Biochemist: The target is a transposase-associated domain-containing protein from Heracleum sosnowskyi, possibly just one domain of it: MTSDRSWVGRYRYDESKYLTEEYKNGVDSFLKFAIDRLKDEDEGLIRCPCQKCGNEYYKDPSDVRLNLYLHGIMQWYTRWDLHGEKEPRFETGTSSGNLGYNDDNI

The starting design is an 88-residue minibinder: MNEFIADLLREYLPPVANAVAELFKKNGIPFDLLISVFSSIGEYTPEEITEAFESFLKENPDIPEDQKEEFMDILFVLKTLIEDYRKQ

Computed backbone of the complex, before any changes:
């Protein structure tokens, strides 16, 4: 569930040039994710991942929603690490090519 | 007549309306045309609104292509928000 971010790479308009439900729902999901991870020092501002802002500028969530609608999200921003997402598996330090094959290296 | 649309624009879309106004102003388009467009949005289908804007862009060939794309994105977002409002 949390890793299905394929909507980020899709064209945001349908054939009639409405924003798709998938895109609107994706923007809602991103905003919820980012808002849930806000810290007090952020003072309610999040980086805007729209294609114009490029994660460079902090804006309130309502402005970010509008920018994501008007300009689209950056098309390869599928891991939201600038919004608090953790690496999926850094528990092993990840010489991880070794992990499953230590025994095989006999 | 378009009280629902006016309320939507007033409450939710000032940045969008401002973006449209800035693009019209930058290209020398009269504000009364802008007012006419927004006043008519509730009376037309999304396809009719799209055709009107495409005709407008065709009649104004001096507008740079990247600005035409920005106009169309503003239009597409506006009609989405209007349609979502109508579904309430």
């Amino acid at each position: 569930m949390t890793s299905d971010r394929s909507w980020v790479g899709r064209y945001r308009y349908d054939e009639s040039k409405y924003l798709t439900e998938e895109y609107k729902n994706g923007v809602d999901s991103f905003l919820k994710f980012a808002i849930d991870r806000l810290k007090d020092e952020d003072e309610g501002l999040i980086r805007c991942p729209c294609q114009k802002c490029g994660n460079e500028y902090y804006k309130d969530p309502s402005d970010v929603r509008l920018n994501l609608y008007l300009h689209g999200i950056m098309q390869w921003y599928t891991r939201w690490d600038l919004h608090g997402e953790k690496e999926p598996r850094f528990e092993t330090g990840t010489s991880s090519g070794n992990l499953g094959y230590n025994d095989d290296n006999i | 007549m378009n009280e629902f649309i006016a309320d939507l624009l007033r409450e939710y879309l000032p940045p969008v309306a401002n973006a449209v106004a800035e693009l019209f102003k930058k290209n020398g388009i009269p504000f009364d045309l802008l007012i006419s467009v927004f006043s008519s949005i509730g009376e037309y289908t999304p396809e009719e609104i799209t055709e009107a804007f495409e005709s407008f862009l065709k009649e104004n060939p001096d507008i740079p292509e990247d600005q035409k794309e920005e106009f169309m994105d503003i239009l597409f977002v506006l009609k989405t928000l209007i349609e979502d409002y109508r579904k309430q």

Where do they meet?

Structural biologist: All structures and binding outcomes here come from computation, and none from measurement. Binder helix 4 lies across a target loop bearing R12, Y13 and S16 to L19, and reaches helical residues E21, K24, Y69 and L70. Target S62, D63, R65 and L66 lie nearby. Each variant is compared with the template, meaning the best design so far.

Biochemist: What happens with F76Q + K79D + T80M?

Structural biologist: Binder F76 rests against target Y13 and K17, while K79 and T80 hydrogen-bond to the target backbone at S16 and L19, respectively. The variant is predicted to bind far more weakly. No reliable pose emerges, perhaps because an aromatic ring and two hydrogen-bond donors disappear together.

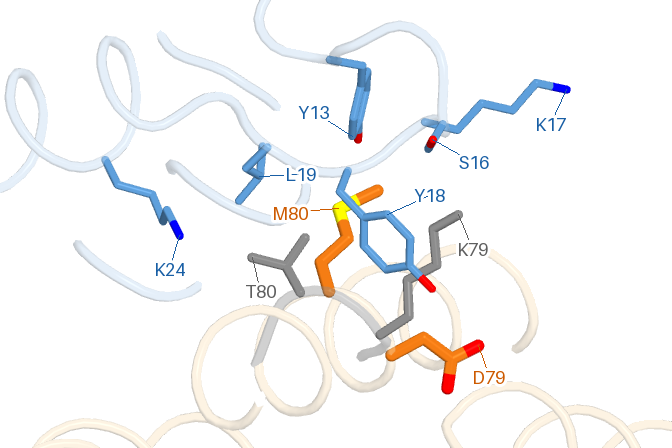
T80M and K79D near target S16, K17, Y18 and L19, with old side chains gray, new ones orange and target residues blue. These views use one predicted model apiece and draw its polar contacts as dashes; some don't hold up in repeat predictions, and the text doesn't count them.

Biochemist: And P15K + D73R?

Structural biologist: Binder P15 has no stable contact, while D73 forms a salt bridge with target R12 and a hydrogen bond to Y13. This pair is inferior by the score. K15 gains target D63 and L66, and binder E11 bonds to S62, but R73 only grazes the target. Its positive charge beside target R12 may outweigh those gains.

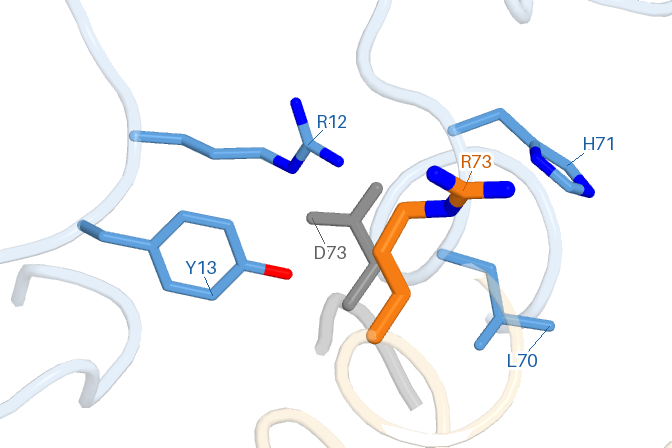
D73R beside target R12, Y13, L70 and H71.

Biochemist: What about P46R + F76Y + T80L?

Structural biologist: Binder P46 touches target Y18, F76 meets Y13 and K17, and T80 sits against L19 and K24. The combination is predicted to be strongly deleterious, and the binder cannot be placed with confidence. Leucine lacks the hydroxyl for threonine's hydrogen bond, which is one possible cause.

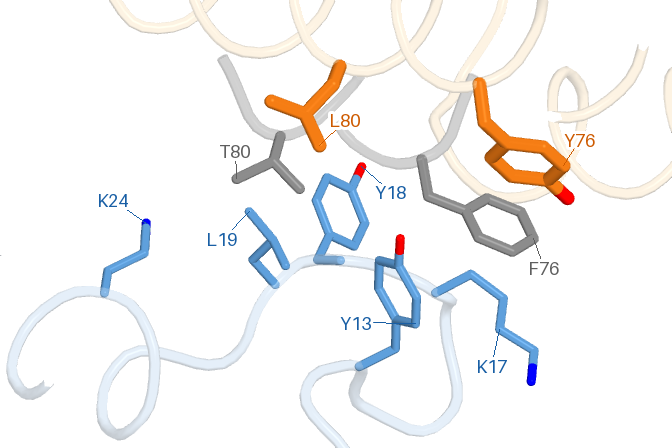
T80L and F76Y, overlaid on the template's pose, near target Y13, K17, L19 and K24.

Biochemist: How does E70D + I74H + F76Y fare?

Structural biologist: Binder E70 has no regular partner, I74 leans on target L70, and F76 on Y13 and K17. Superior by the score, this variant becomes the template. H74 and Y76 keep the same partners, D70 brushes target H71, and binder P46 leaves Y18. More polar side chains may suit these partners' surroundings, but the contacts do not explain the gain.

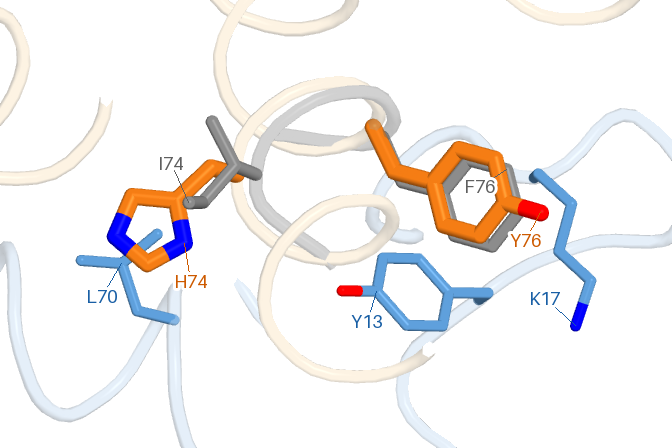
F76Y and I74H with target Y13, K17 and L70.

Biochemist: What does E11I + P15K do in helix 1?

Structural biologist: In this template, binder E11 has no lasting contact and P15 touches target L66. The variant is predicted to bind far more tightly, and both changes carry forward. I11 now covers target L66, while K15 has no steady partner. Binder F4 and L8 also settle against target R65, and L8 against L66. Replacing a carboxylate with a hydrocarbon beside a leucine plausibly helps seat the helix.

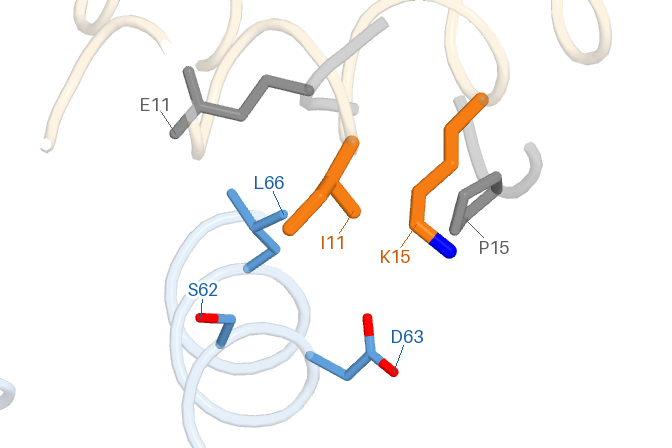
E11I and P15K near target S62, D63 and L66, with the old binder overlaid on the new pose.

Biochemist: And D73W + T80F?

Structural biologist: Binder D73 engages target R12 and Y13, and T80 bonds to the L19 backbone. The result is far inferior by the score, without a dependable pose. Two large rings may be hard to fit where short polar side chains meet the loop.

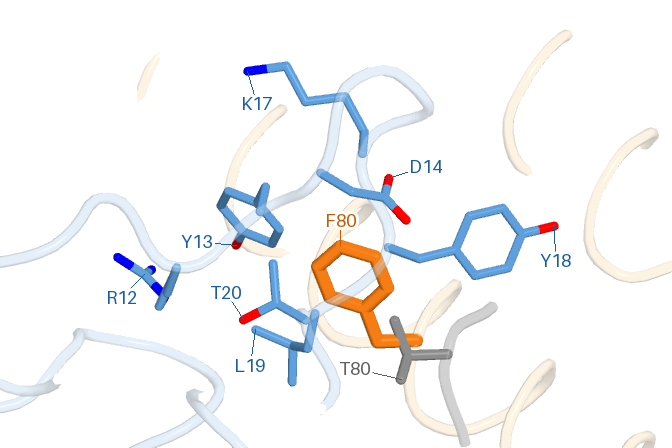
T80F, overlaid on the template's pose, near target Y13, K17, Y18 and L19.

Biochemist: What comes of E47V + T80M + D84Q?

Structural biologist: Binder E47 skims target Y18, T80 contacts L19 and K24, and D84 pairs with K24 while sitting near the like-charged E21. Predicted binding is much weaker. The placement is uncertain, so I can only infer that losing the hydroxyl and the salt bridge costs more than any relief from repulsion.

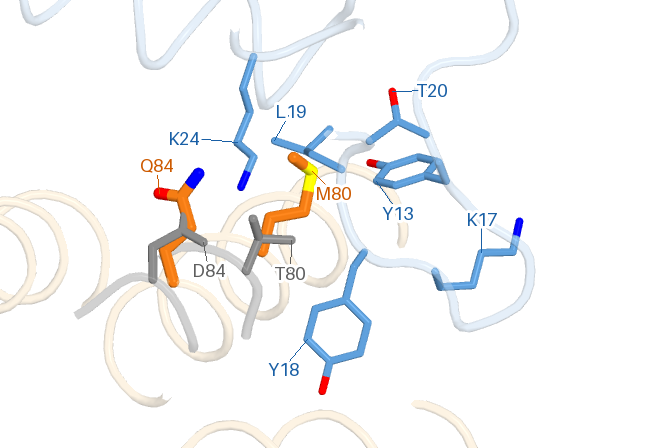
T80M and D84Q, overlaid on the template's pose, near target Y18, L19 and K24.

Biochemist: How about H74M + Y76F + K79A?

Structural biologist: Binder H74 touches target L70, and Y76 touches Y13 and K17. K79 bonds to the target's S16 backbone and lies along K17 and Y18. These changes are predicted to be highly deleterious. M74 and F76 retain their partners, but A79 hardly reaches Y18, and new loop contacts from binder P46 and E47 do not compensate. Losing lysine's reach probably matters, and the missing tyrosine hydroxyl may too.

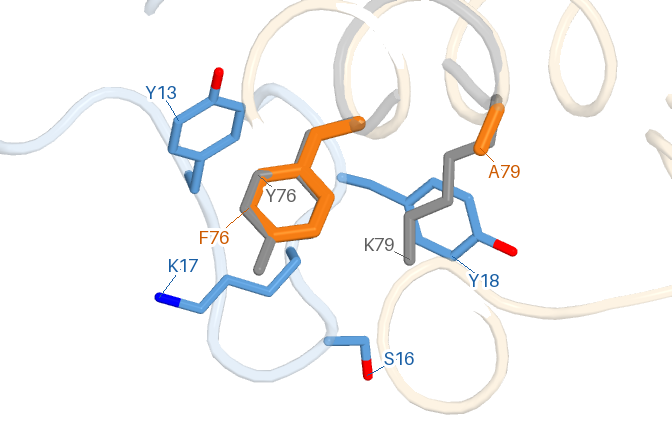
Y76F and K79A with target Y13, S16, K17 and Y18.

Biochemist: And E47V + K79Y?

Structural biologist: Binder E47 lightly touches target Y18, while K79 spans S16 to Y18. By the score, the variant is greatly inferior. V47 meets target S16 and K17, binder P46 joins the loop and K15 pairs with D63, yet Y79 only grazes Y18. Binder L8 and I11 also lose target L66, suggesting a shift that trades valuable contacts for poorer ones.

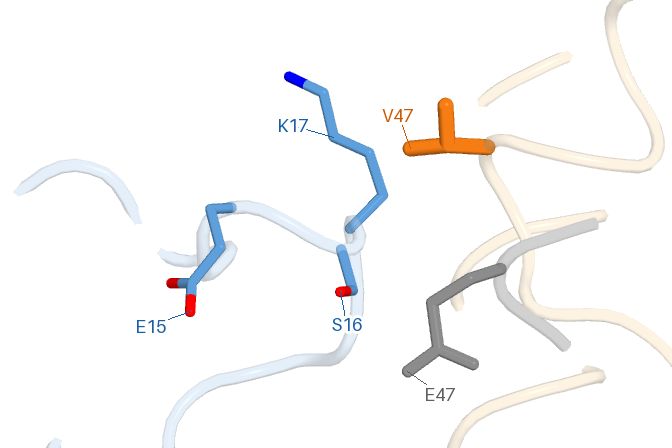
E47V near target E15, S16 and K17, with the old binder overlaid on the new pose.

Biochemist: What is predicted for M1N + L9F + D73E?

Structural biologist: Of these binder residues, only D73 has stable partners, target R12 and Y13. The variant is expected to bind far more weakly. E73 keeps the charge but loses both polar links, N1 and F9 make no steady contact, and binder V77 regains target L70. The longer acid may fit poorly, or F9 may disturb the binder's own packing.

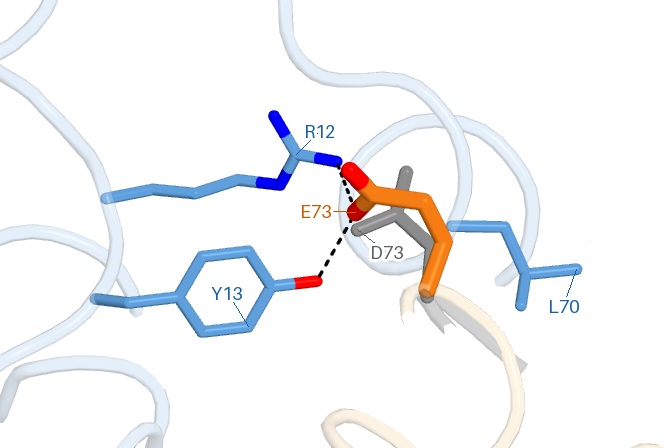
D73E with target R12, Y13 and L70.

Biochemist: How does L8F + E47D + Y76F + V77I compare?

Structural biologist: Binder L8 lies on target R65 and L66, E47 brushes Y18, Y76 meets Y13 and K17, and V77 meets Y69. This set is predicted to be strongly deleterious. I77 reaches more of the target, namely Y13, L19, Y69 and L70, while D47 stays marginal and F76 keeps its partners. However, F8 exchanges target L66 for Y69, and binder I11 loses L66 too. Added bulk may dislodge helix 1.

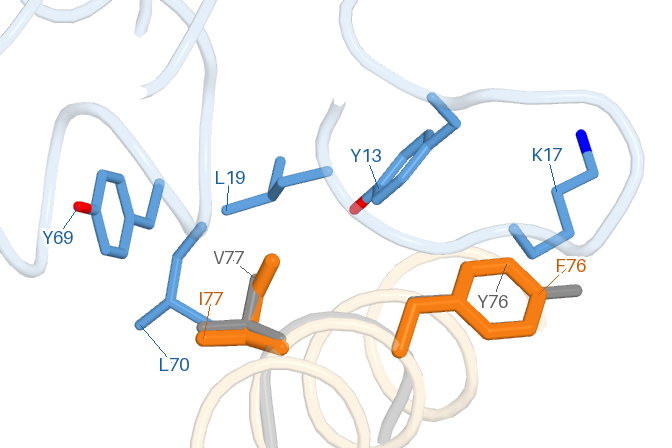
V77I and Y76F among target Y13, K17, L19, Y69 and L70.

Biochemist: What about I11V + D73P?

Structural biologist: Binder I11 covers target L66, and D73 links to R12 and Y13. The pair is predicted to be roughly neutral, so the template stays. V11 preserves the hydrophobic contact, whereas P73 scarcely touches the target. Proline also tends to disrupt helices, so the contacts leave this tolerance unexplained. Apparently the salt bridge is not indispensable.

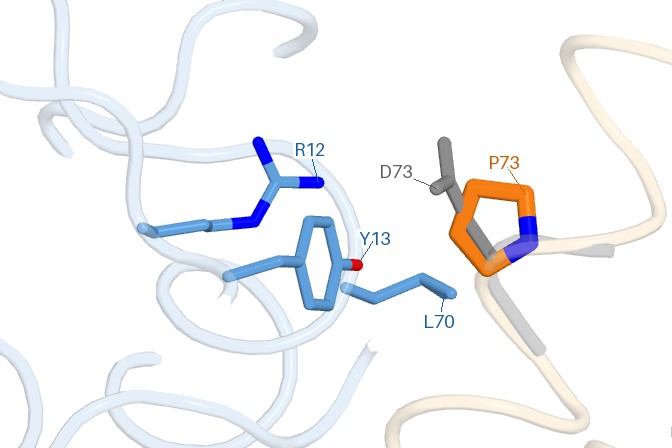
D73P beside target R12, Y13 and L70.

Biochemist: And F4Y + Y12L + D70E + E83R?

Structural biologist: Binder F4 rests on target R65, Y12 on L66 and E83 on Y18, while D70 has no consistent partner. Predicted to bind more tightly, this variant becomes the template. Y4 adds a hydrogen bond to target R65, L12 spans L66 and L70, and E70 forms a salt bridge with K52. R83 keeps target Y18 and pairs with E21, despite the nearby positive K24. Binder V77 also recovers L70. Better charge matching and packing could both contribute, though no single change can take the credit.

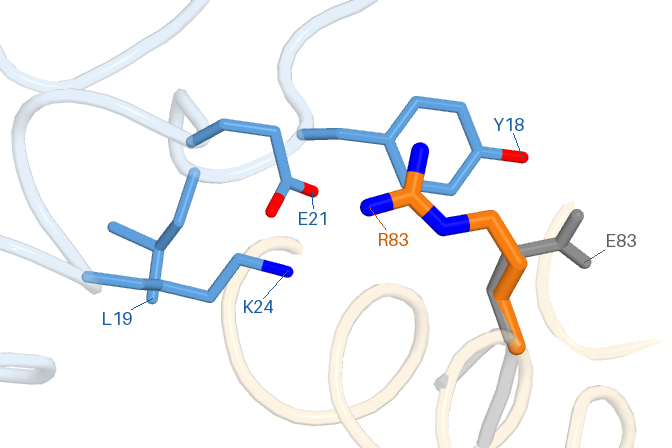
E83R with target Y18, L19, E21 and K24.

Biochemist: What follows from Y4F + D73Q + D84W?

Structural biologist: Binder Y4 hydrogen-bonds to target R65, while D73 and D84 form salt bridges with R12 and K24. The variant is far inferior by the score. F4 keeps only its packing, Q73 hydrogen-bonds to target R12 and Y13, and W84 lies against L19, K24 and Y69. Both salt bridges vanish, as do those of binder E70 and R83, so the new packing probably cannot repay the lost charge pairs.

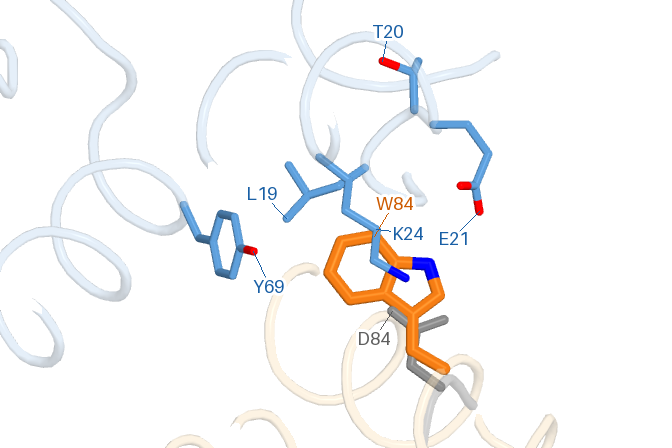
D84W near target L19, E21, K24 and Y69.

Biochemist: How about I11E + Y76F?

Structural biologist: Binder I11 contacts target L66, and Y76 contacts Y13 and K17. Restoring these starting residues is predicted to weaken binding greatly. E11 bonds to target S62 instead of covering L66, and F76 keeps the same neighbors. Lost hydrophobic contact is a likely cause, though it cannot be separated from the lost hydroxyl.

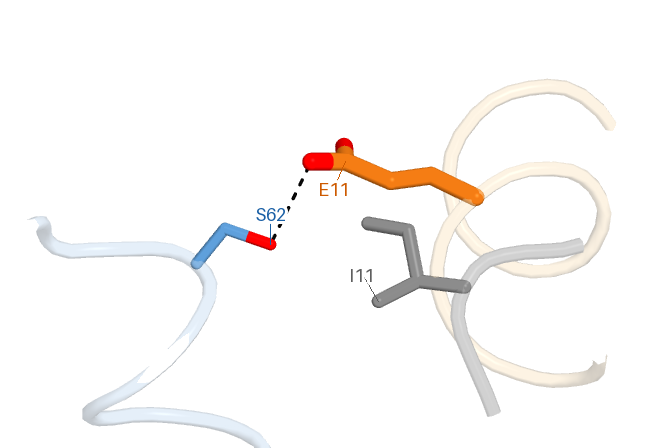
I11E near target S62, with the old binder overlaid on the new pose.

Biochemist: And L12Y + V77I + T80F + L81Y?

Structural biologist: Binder L12, V77 and L81 together cover target L66, L70 and Y69, while T80 bonds to the L19 backbone. The changes are predicted to be severely deleterious, and no trustworthy pose results. Four larger side chains may overcrowd the interface, and F80 cannot make threonine's hydrogen bond.

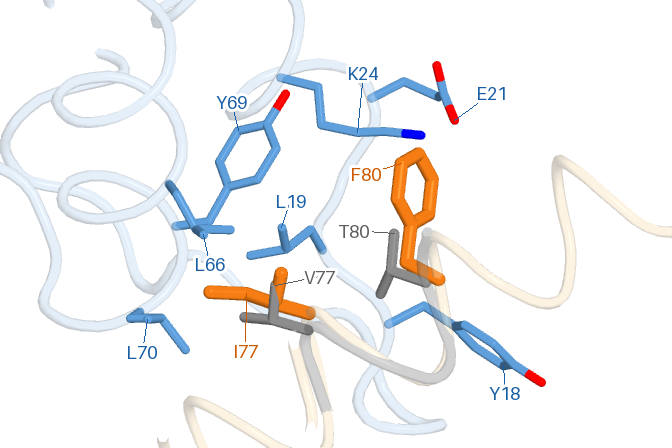
T80F and V77I, overlaid on the template's pose, near target L19, K24, Y69 and L70.

Biochemist: Which design is best overall?

Structural biologist: The one carrying F4Y + E11I + Y12L + P15K + I74H + F76Y + E83R, with position 70 back at glutamate. It is far superior to the start by the score, and its interface is predicted with confidence: MNEYIADLLRILLPKVANAVAELFKKNGIPFDLLISVFSSIGEYTPEEITEAFESFLKENPDIPEDQKEEFMDHLYVLKTLIRDYRKQ

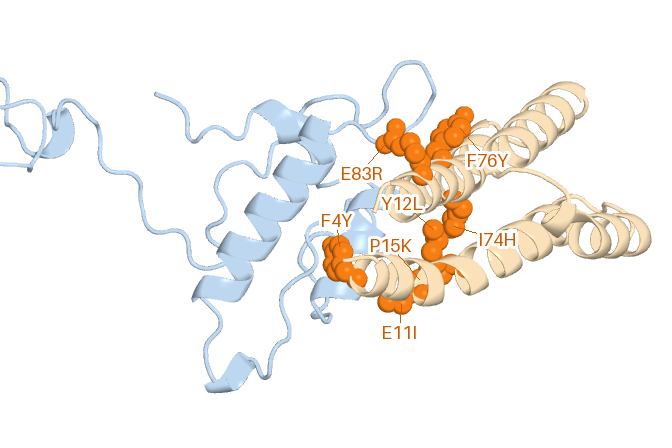
The whole final complex, with the target pale blue, the binder pale orange and side chains that differ from the start as orange spheres.

Biochemist: So what does this target want from a binder?

Structural biologist: On binder helix 4, the predictions favor a small hydroxyl-bearing T80 and a long K79, both bonding to the target loop's backbone. They also favor Y76 against target Y13 and K17, with H74, V77 and L81 covering L70 and Y69. On helix 1, they favor aliphatic residues at 8, 11 and 12 over target R65, L66 and L70, plus Y4 bonding to R65. Binder E70, D73, R83 and D84 complement target K52, R12, E21 and K24, respectively, although proline is tolerated at 73.

The predictions argue against larger hydrophobic residues at 80, since every such variant lacks a reliable pose. Variants that replace K79, revert Y76 to phenylalanine or uncover target L66 also fare poorly, and extra contacts from bulkier side chains do not ensure a gain. Because the changes always come in groups, each of these preferences remains an inference.